# A nanobody on a bacterial core-binding domain, one replacement at a time

The target is a core-binding (CB) domain-containing protein from Gammaproteobacteria, and the binder is a nanobody. The binder covers a mostly helical face of the target that mixes greasy patches with charged side chains. Every structure and every binding outcome described here was computed; none was measured in a laboratory.

Target: MEKEIFTNDSECRKCLEPLQRKFEGYLARNLSPRTVRKQTTIIGLFIDFLCFDCALKNLDEITVGMANSYFRRWYISKIGDATESELKTAIKKFFVFLDEEMGIRNEKVLCSFKRK

Starting binder: QVQLVESGGGLVQAGASLRLSCAASGSISRSPREVMGWYRQAPGKQRELVAAISFRTDKTNYADSVKGRFTISRDRAKNMVYLQMNSLKPEDTAVYYCNFRFRYGDLRKESWGQGTQVTVSS

The predicted pose of the binder on its target:
């Protein structure tokens, strides 16, 4: 994926949409349709959070806080229909997917999952 | 869930104005997923839409009975939504509720405030 600077939140959301769709296909290799839908929905809302609430300028700006505690607090306060464990699992899988399939490695976020 | 707190209700005479305020918990969003609005419920009647505003586009929608008299607006910095009610009539008497809706695919969430009473005497 070419490094891209998003000029506004709408462009951010539009540019990141293909990653969500490719992630859905990645999950479908090994997971039930129900689980795929739930985890894809969580990631769609994560992308919303990044673009609309964090004003993300590019993928390199995603911090450990954004991927973990800030997103989880946001999700639970606005939506509330997933556990912290479910949110954490979906986020971890998404960053593994970005690394393995898209060549987009966020070392700090990936390392945050290994310290359990 | 989003928490909503209304204020600004009261007792006024016909023809007067009131401004209702709704404070929402959380950060302001420009997401197309989020719509806020005002509903009202008079005794013995069903809750009905008064006004709604899209936080993404600022597009507004009003009940026919309030068009030209009521204006919905927002202050993104303060995370507030307002309902300016002018030329109030006795039939506007109701409990007014702030509403938040979030929609994403099949996921739907809705929050309501506790309501604020508006009473318009003749």
């Amino acid at each position: 994926m070419e490094k891209e600077i998003f000029t506004n939140d709408s462009e951010c959301r539009k540019c990141l949409e293909p990653l969500q769709r490719k992630f859905e296909g990645y999950l479908a290799r090994n997971l039930s349709p129900r689980t795929v839908r739930k985890q894809t929905t969580i990631i769609g809302l994560f992308i919303d959070f990044l673009c609309f609430d964090c004003a993300l300028k590019n993928l390199d700006e995603i911090t450990v806080g954004m991927a973990n505690s800030y997103f989880r607090r946001w999700y639970i306060s606005k939506i509330g229909d997933a556990t912290e464990s479910e949110l954490k699992t979906a986020i971890k899988k998404f960053f593994v997917f970005l690394d393995e399939e898209m060549g987009i490695r966020n070392e700090k976020v990936l390392c945050s999952f290994k310290r359990k | 869930q989003v928490q909503l707190v209304e204020s600004g209700g009261g007792l006024v005479q016909a023809g007067a104005s009131l401004r209702l305020s709704c404070a929402a918990s959380g950060s302001i969003s420009r997401s197309p997923r989020e719509v806020m609005g005002w509903y009202r419920q008079a005794p013995g009647k069903q809750r009905e839409l008064v006004a709604a505003i899209s936080f993404r586009t600022d597009k507004t929608n009003y009940a026919d009975s309030v068009k030209g008299r009521f204006t919905i607006s927002r202050d993104r910095a303060k995370n507030m939504v307002y309902l300016q009610m002018n030329s109030l009539k006795p039939e506007d008497t109701a409990v007014y509720y702030c509403n938040f809706r979030f929609r994403y695919g099949d996921l739907r969430k809705e929050s309501w405030g506790q309501g604020t009473q508006v009473t318009v005497s003749s």

Numbering runs sequentially along each chain as shown, so it won't match the usual antibody schemes.

In the starting model, binder F102 and Y104, both in CDR3, covered the greasy part of the target's surface. F102 lay against target L45, W74 and I79; Y104 sat on T41, G44 and L45 and hydrogen-bonded to R13 and Q20. Nearby, L107 and K109 rested on I79. CDR1 supplied most of the polar contacts: R30 paired with target D9, R33 with D48 and E34 with K78, while S29 hydrogen-bonded to D53, and S31 and P32 lay against F52. In CDR2, R56 also reached D9, along with S10. Below, "the template" means the running best at that point.

## 1. P32I, F102L, D106Y

With P32I, F102L and D106Y introduced into the template, predicted binding was much weaker, so the template stayed. Binder P32 had touched target F52, and F102 had covered L45, W74 and I79; D106 in CDR3 had no steady partner. The new pose was too uncertain to read contacts from. One plausible factor is that leucine, though still greasy, lacks phenylalanine's flat ring.

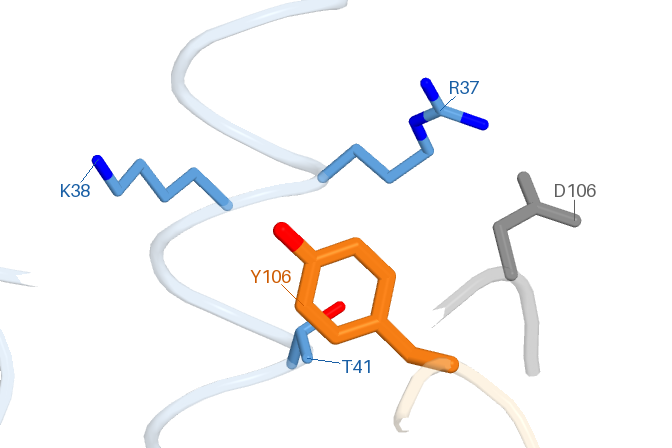
Close-up of D106Y laid onto the template's pose, near target R37, K38 and T41; old side chain gray, new one orange, target residues blue. Only one of the repeated predictions is pictured each time, with dashes for its possible hydrogen bonds; a bond that most other predictions lack is treated as absent in the text.

## 2. S29Q, R56L, Y104E

Following S29Q, R56L and Y104E, the complex was predicted to be far less stable, and the design was dropped. The template's S29 hydrogen-bonded to target D53, R56 held D9 and S10, and Y104 covered T41, G44 and L45 while hydrogen-bonding to R13 and Q20. None of the replacements could be placed reliably. Glutamate probably can't stand in for an aromatic ring against L45, though the three changes weren't separated.

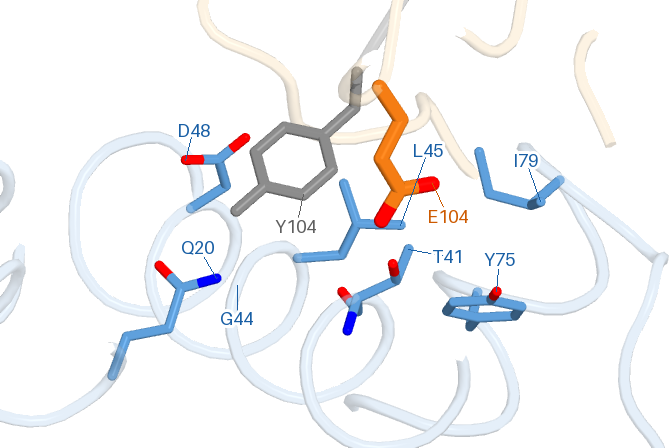
Close-up of Y104E laid onto the template's pose, with target Q20, L45 and I79 among the residues drawn.

## 3. R30Y, R33S, F102Y

Together, R30Y, R33S and F102Y strongly disfavored binding in the prediction, and the template was kept. In CDR1, R30 had paired with target D9 and R33 with D48, although R33 also sat close to the like-charged R13. F102 had covered L45, W74 and I79. The model gave no dependable new contacts. Serine carries no charge to offer D48, which may have contributed.

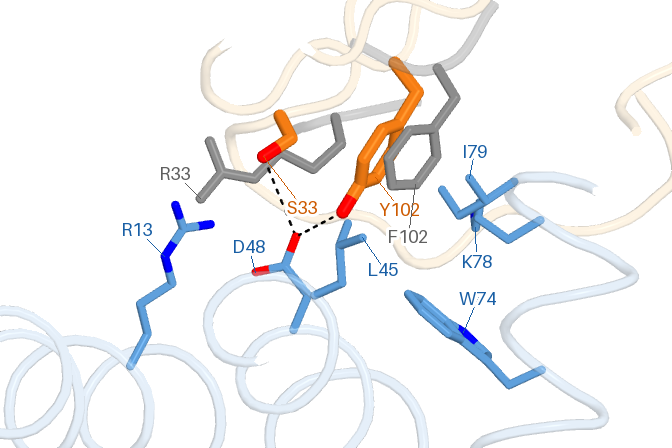
Close-up of F102Y and R33S, with target R13, L45, D48 and W74 among the residues drawn.

## 4. R30Y, P32L, Y104F

The binder with R30Y, P32L and Y104F should bind the target far less avidly than the template, which therefore stood. R30 had paired with target D9, P32 had touched F52, and Y104 had combined ring contacts with hydrogen bonds to R13 and Q20. Where the new side chains settle is unclear. Phenylalanine keeps the ring but loses the hydroxyl, so lost hydrogen bonding is a reasonable suspect, not a proven one.

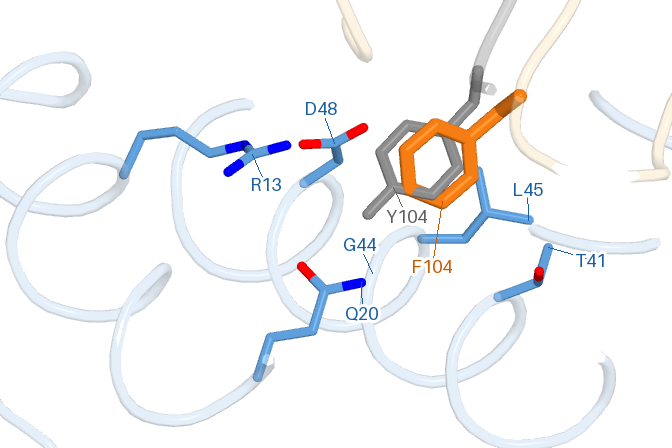
Close-up of Y104F, with target R13, Q20 and L45 among the residues drawn.

## 5. R30N, F102S, D106S

I'd file R30N, F102S and D106S under affinity-reducing, by a large predicted margin; the template carried on. R30 had paired with target D9, F102 had lain over L45, W74 and I79, and D106 had made no steady contact. The resulting pose couldn't be trusted. Serine is small and polar, so it is probably a poor cover for that greasy patch.

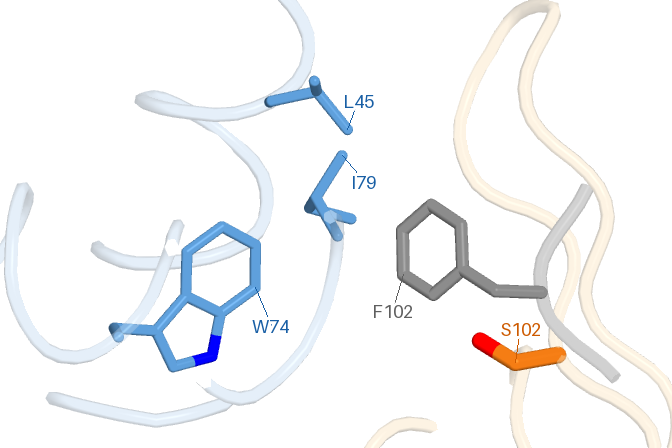
Close-up of F102S near target L45, W74 and I79.

## 6. E34L, Y104W, L107V

My comment on E34L, Y104W and L107V: the set seems to hurt binding badly, as predicted, and the template was unchanged. E34 in CDR1 had paired with target K78, Y104 had sat on T41, G44 and L45 with hydrogen bonds to R13 and Q20, and L107 in CDR3 had rested on I79. No replacement had a reliable position. Leucine can't supply the negative charge K78 had been facing, which may be part of the loss.

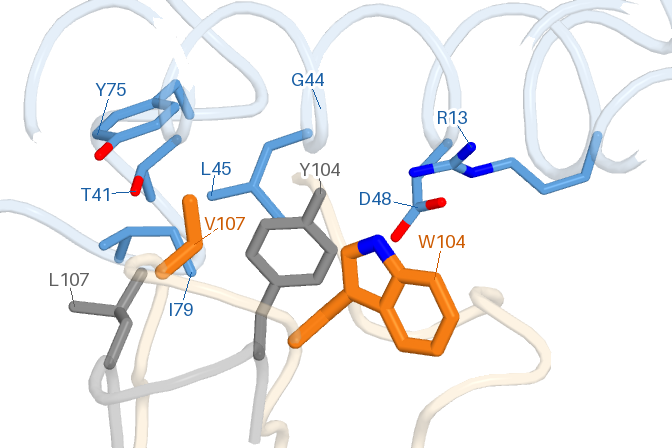
Close-up of Y104W and L107V laid onto the template's pose, with target T41, L45 and I79 among the residues drawn.

## 7. S27T, S29M, Y104F

When S27T, S29M and Y104F went into the template, predicted binding weakened greatly, so nothing was carried forward. S27 had only grazed target D53 and K78, S29 had hydrogen-bonded to D53, and Y104 had made its ring contacts and its hydrogen bonds to R13 and Q20. The modelled contacts afterwards were unreliable. Methionine's side chain is a poor hydrogen-bonding partner for D53, one possible cost among several.

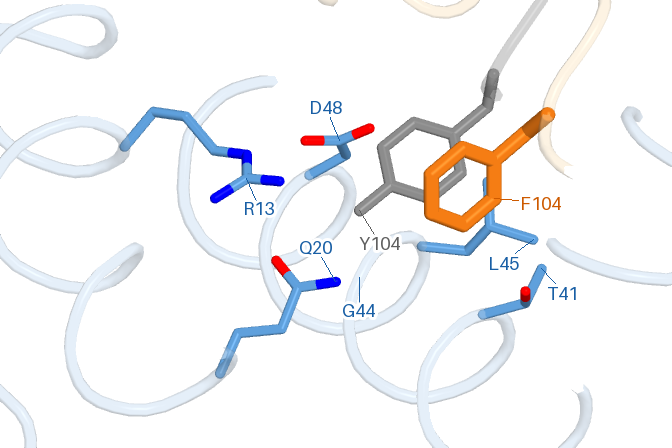
Close-up of Y104F, with target R13, Q20, T41 and G44 among the residues drawn.

## 8. S31A, R56T, D106Y

Following S31A, R56T and D106Y, the complex was predicted to be less stable, a plain loss, and the template remained. S31 in CDR1 had touched target F52, and R56 in CDR2 had paired with D9 and hydrogen-bonded to S10. D106 had no steady target contact. With no trustworthy pose for the new side chains, the contacts don't show which replacement mattered.

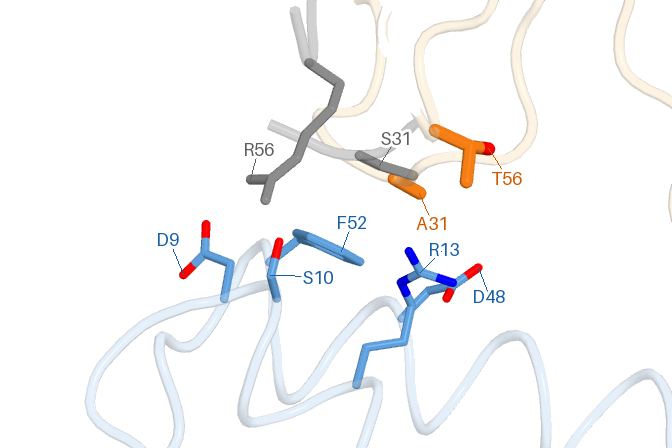
Close-up of S31A and R56T, with target D9, S10 and F52 among the residues drawn.

## 9. D106G, L107I, K109R

The combination of D106G, L107I and K109R plainly disfavored binding in the model, and the template was retained. All three lie in CDR3. L107 and K109 had both rested on target I79, while D106 had no steady partner. L107I stays greasy and K109R keeps its positive charge, so the chemistry offers no obvious culprit, and the uncertain pose doesn't supply one.

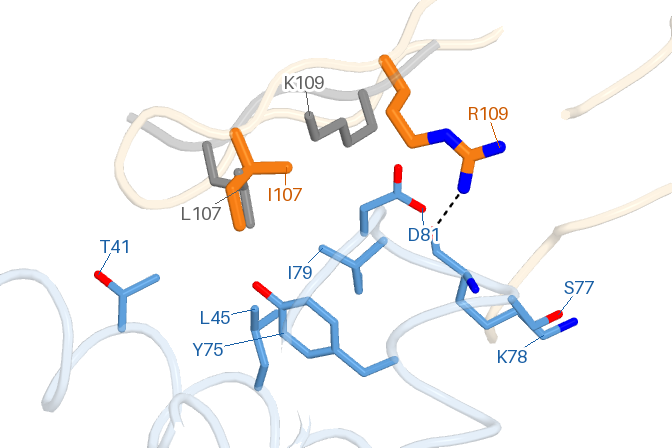
Close-up of L107I and K109R, with target L45, K78 and I79 among the residues drawn.

## 10. S29T, F102S, L107F

The binder with S29T, F102S and L107F should bind far less avidly than the template, which kept its place. S29 had hydrogen-bonded to target D53, F102 had covered L45, W74 and I79, and L107 had rested on I79. The replacements' contacts couldn't be assigned. Threonine retains a hydroxyl, but serine at 102 gives up a large greasy surface, which may have hurt.

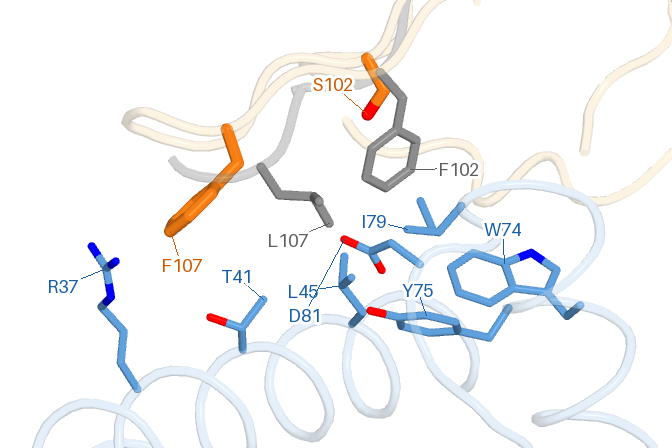
Close-up of L107F and F102S laid onto the template's pose, with target L45, W74 and I79 among the residues drawn.

## 11. P32W, Y104N, K109D

P32W, Y104N and K109D classify as strongly affinity-reducing in the prediction, so the template was left alone. P32 had touched target F52, K109 had lain along I79, and Y104 had covered T41, G44 and L45 with hydrogen bonds to R13 and Q20. The new arrangement was unresolved. Asparagine can hydrogen-bond but has no ring to cover L45, a likely though unisolated handicap.

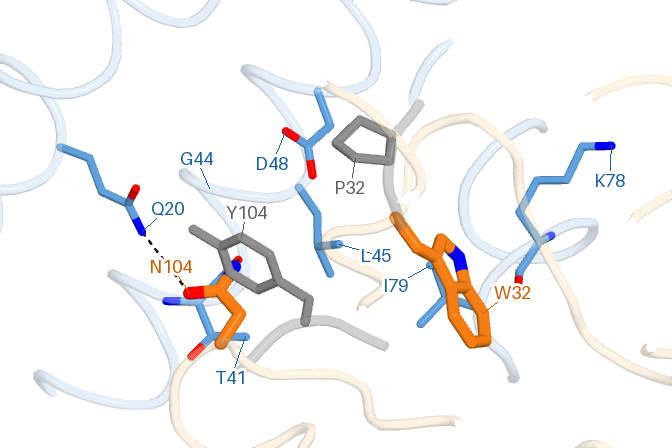
Close-up of Y104N and P32W, with target Q20, L45 and D48 among the residues drawn.

## 12. F102I, Y104L, D106T

F102I, Y104L and D106T seem to hurt binding, and the predicted damage was large; the template survived. F102 had covered target L45, W74 and I79, Y104 had sat on T41, G44 and L45 while hydrogen-bonding to R13 and Q20, and D106 had made no steady contact. No new contacts could be read with confidence. Both aromatic rings became aliphatic chains, which suggests that greasiness alone may not be enough here.

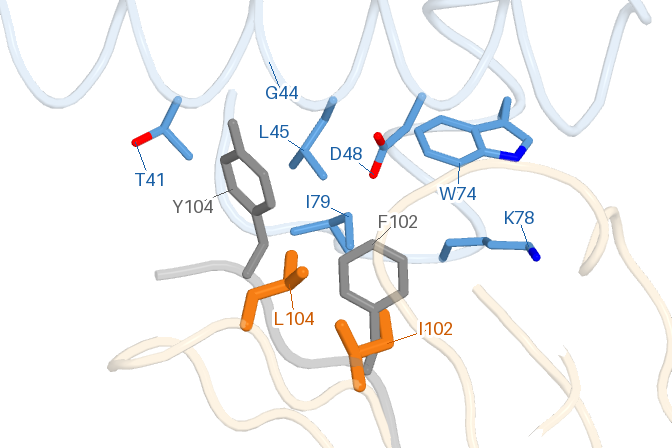
Close-up of Y104L and F102I laid onto the template's pose, with target T41, L45, W74 and I79 among the residues drawn.

## 13. S27N, S31E, Y104R

With S27N, S31E and Y104R in place, predicted binding was much weaker, and the template went forward unchanged. S27 had barely met target D53 and K78, S31 had touched F52, and Y104 had joined ring contacts to hydrogen bonds with R13 and Q20. The model couldn't settle the new side chains. Arginine at 104 would bring positive charge towards target R13, a plausible source of repulsion.

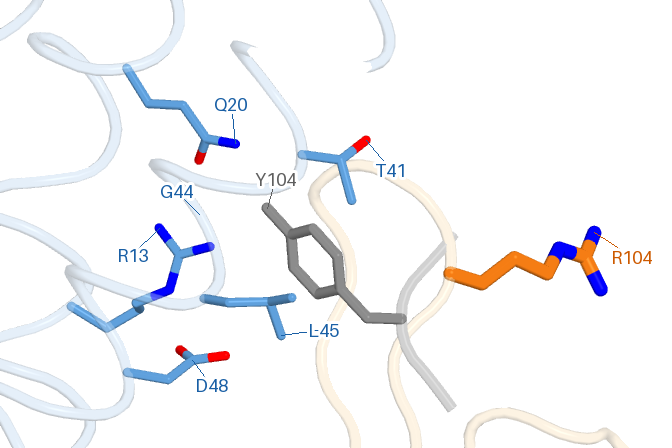
Close-up of Y104R, with target R13, Q20 and L45 among the residues drawn.

## 14. V35A, F55L, K109R

Following V35A, F55L and K109R, the complex was predicted to be plainly more stable, and this design became the new template. V35 in CDR1 and F55 in CDR2 had no steady target contact before or after. K109 had rested on target I79; R109 still did, and its side chain also hydrogen-bonded to the backbone of I79. That added bond may help, but the other two replacements came along with it.

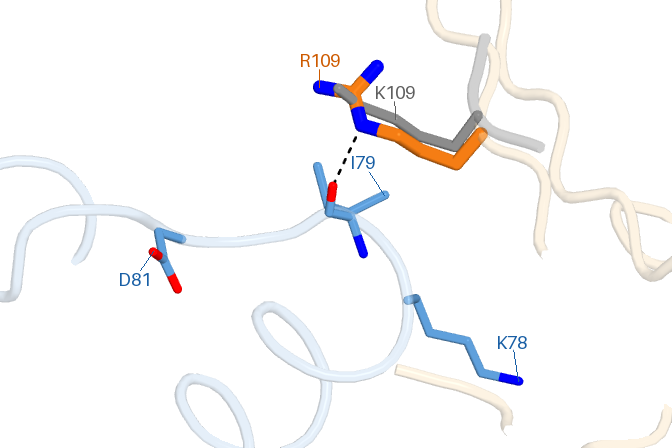
Close-up of K109R near target K78, I79 and D81.

## 15. D58G, L107I, R108S

D58G, L107I and R108S together favored binding in the prediction, a plain gain, and all three were carried forward. D58 in CDR2 and R108 in CDR3 had no steady target contact, and neither did their replacements. I107 stayed against target I79, as L107 had. Elsewhere, S27 now hydrogen-bonded to S77, and S29 to D53 and K78. Those bonds may contribute, but the contacts don't show how the replacements produced them.

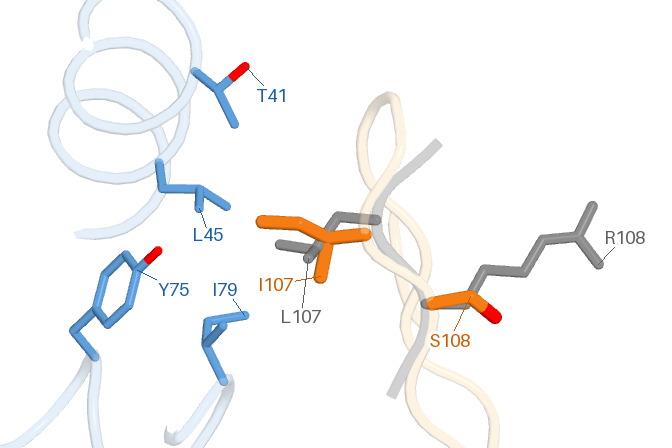
Close-up of L107I and R108S near target T41, L45, Y75 and I79.

## 16. R30N, R56G, R101V

The binder with R30N, R56G and R101V should bind more avidly than the template, by a plain margin, and it took over that role. R30 no longer had a steady partner in this template, and R101 in CDR3 had none either; the same held for N30 and V101. R56, however, had paired with target D9, hydrogen-bonded to S10 and touched F52, and G56 gave all of that up. The listed contacts don't explain the gain.

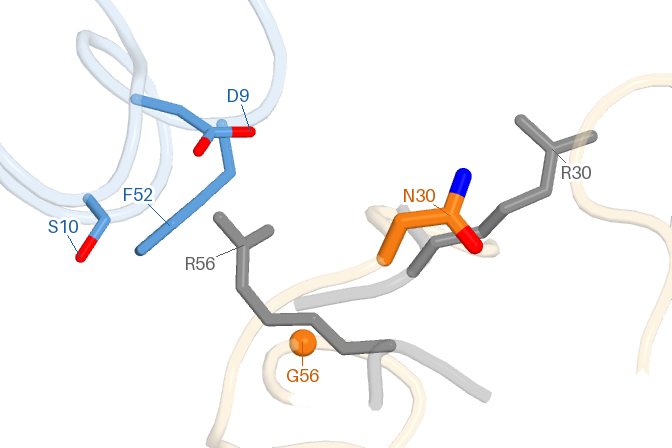
Close-up of R56G and R30N near target D9, S10 and F52.

## 17. S27K, F102Y, Y104N

S27K, F102Y and Y104N come out as strongly affinity-reducing in the prediction, so the template held. S27 had met target S77 and K78, with hydrogen bonds to both. F102 had covered L45, K78 and I79, and Y104 had sat on T41, G44 and L45 with a hydrogen bond to Q20. The new contacts were too doubtful to interpret. Lysine at 27 would put a second positive charge near K78, one possible penalty.

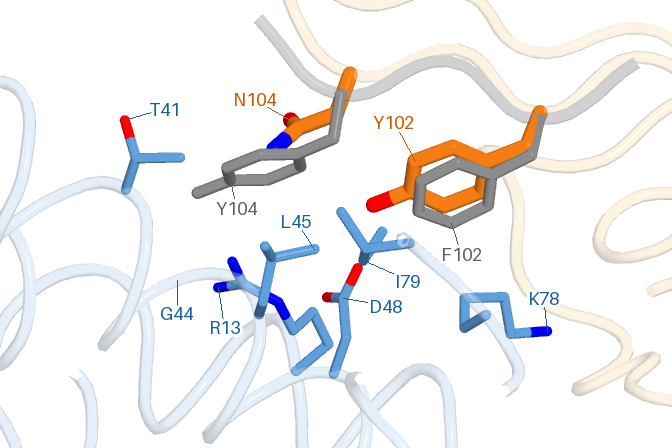
Close-up of Y104N and F102Y laid onto the template's pose, with target L45, K78 and I79 among the residues drawn.

## 18. S27R, R33E, R109M

S27R, R33E and R109M seem to hurt binding, with a large predicted loss, and the template was kept. S27 had contacted target S77 and K78, R33 had paired with D48, and R109 had hydrogen-bonded to the backbone of I79. Nothing dependable could be read from the new pose. R33E would set a negative charge against the negative D48, which is a sensible suspect.

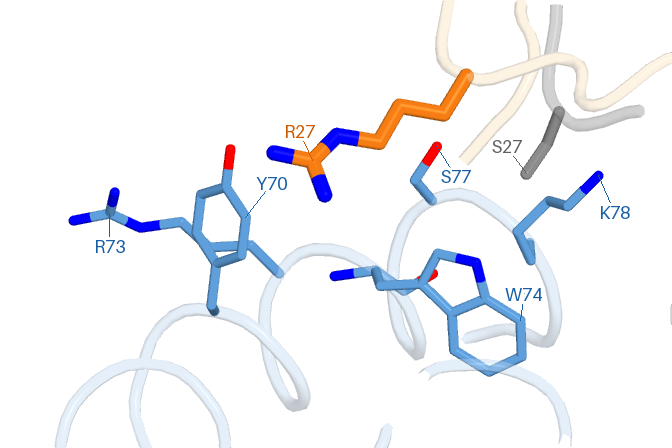
Close-up of S27R, with target W74, S77 and K78 among the residues drawn.

## 19. S27G, S29N, F102P

When S27G, S29N and F102P entered the template, predicted binding weakened greatly, and the design was set aside. S27 had hydrogen-bonded to target S77 and K78, the latter through its own backbone; S29 had hydrogen-bonded to D53 and K78, and F102 had covered L45, K78 and I79. The replacements had no credible placement. Proline has no aromatic ring to spread over that patch, which may be part of the problem.

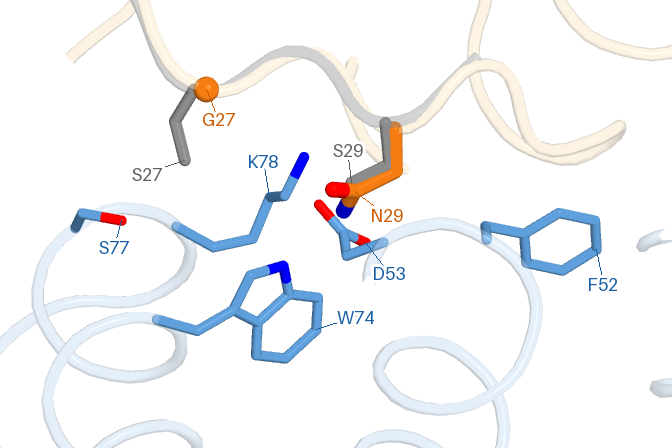
Close-up of S29N and S27G laid onto the template's pose, with target D53, S77 and K78 among the residues drawn.

## The best design, and what this target wants

The overall best was the design with R30N, R56G and R101V, built on the two earlier accepted sets. It was predicted to bind far better than the starting binder.

Final binder: QVQLVESGGGLVQAGASLRLSCAASGSISNSPREAMGWYRQAPGKQRELVAAISLGTGKTNYADSVKGRFTISRDRAKNMVYLQMNSLKPEDTAVYYCNFVFRYGDISRESWGQGTQVTVSS

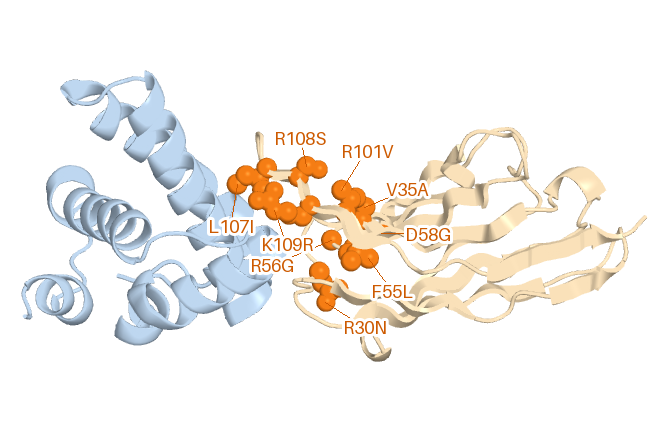
The whole final complex, target pale blue and binder pale orange, with the side chains that differ from the start shown as orange spheres.

The predictions favor a binder that keeps aromatic side chains over the target's greasy patch: phenylalanine at 102, against L45, K78 and I79, and tyrosine at 104, against T41, G44 and L45 with a hydrogen bond to Q20. Every design that changed either one fell far behind, whether the newcomer was aliphatic, polar, charged or another aromatic. Other changes always came along, so neither position was tested alone.

Beside that patch, a greasy residue at 107 suits I79. Isoleucine appeared in both a losing and a winning set, so it is acceptable rather than proven better. Arginine at 109 has the same mixed history, but in the final model it hydrogen-bonds to the backbone of I79.

In CDR1, the predictions favor small serines at 27 and 29, near S77, K78 and D53, a positive charge at 33 for D48 and a negative one at 34 for K78. S31 and P32 are best left against F52. Replacements at these positions appeared only in losing sets, again never alone.

Positions 30 and 56 call for caution. Both lost their arginines in a winning set, so pairing with D9 appears dispensable, even though other replacements there had appeared in losing sets. Position 106 had no steady contact, yet no set that changed it won, so leaving it as aspartate is the safer choice. Above all, avoid trading away the rings at 102 and 104, or placing like charges against R13, D48 or K78 without a compensating partner.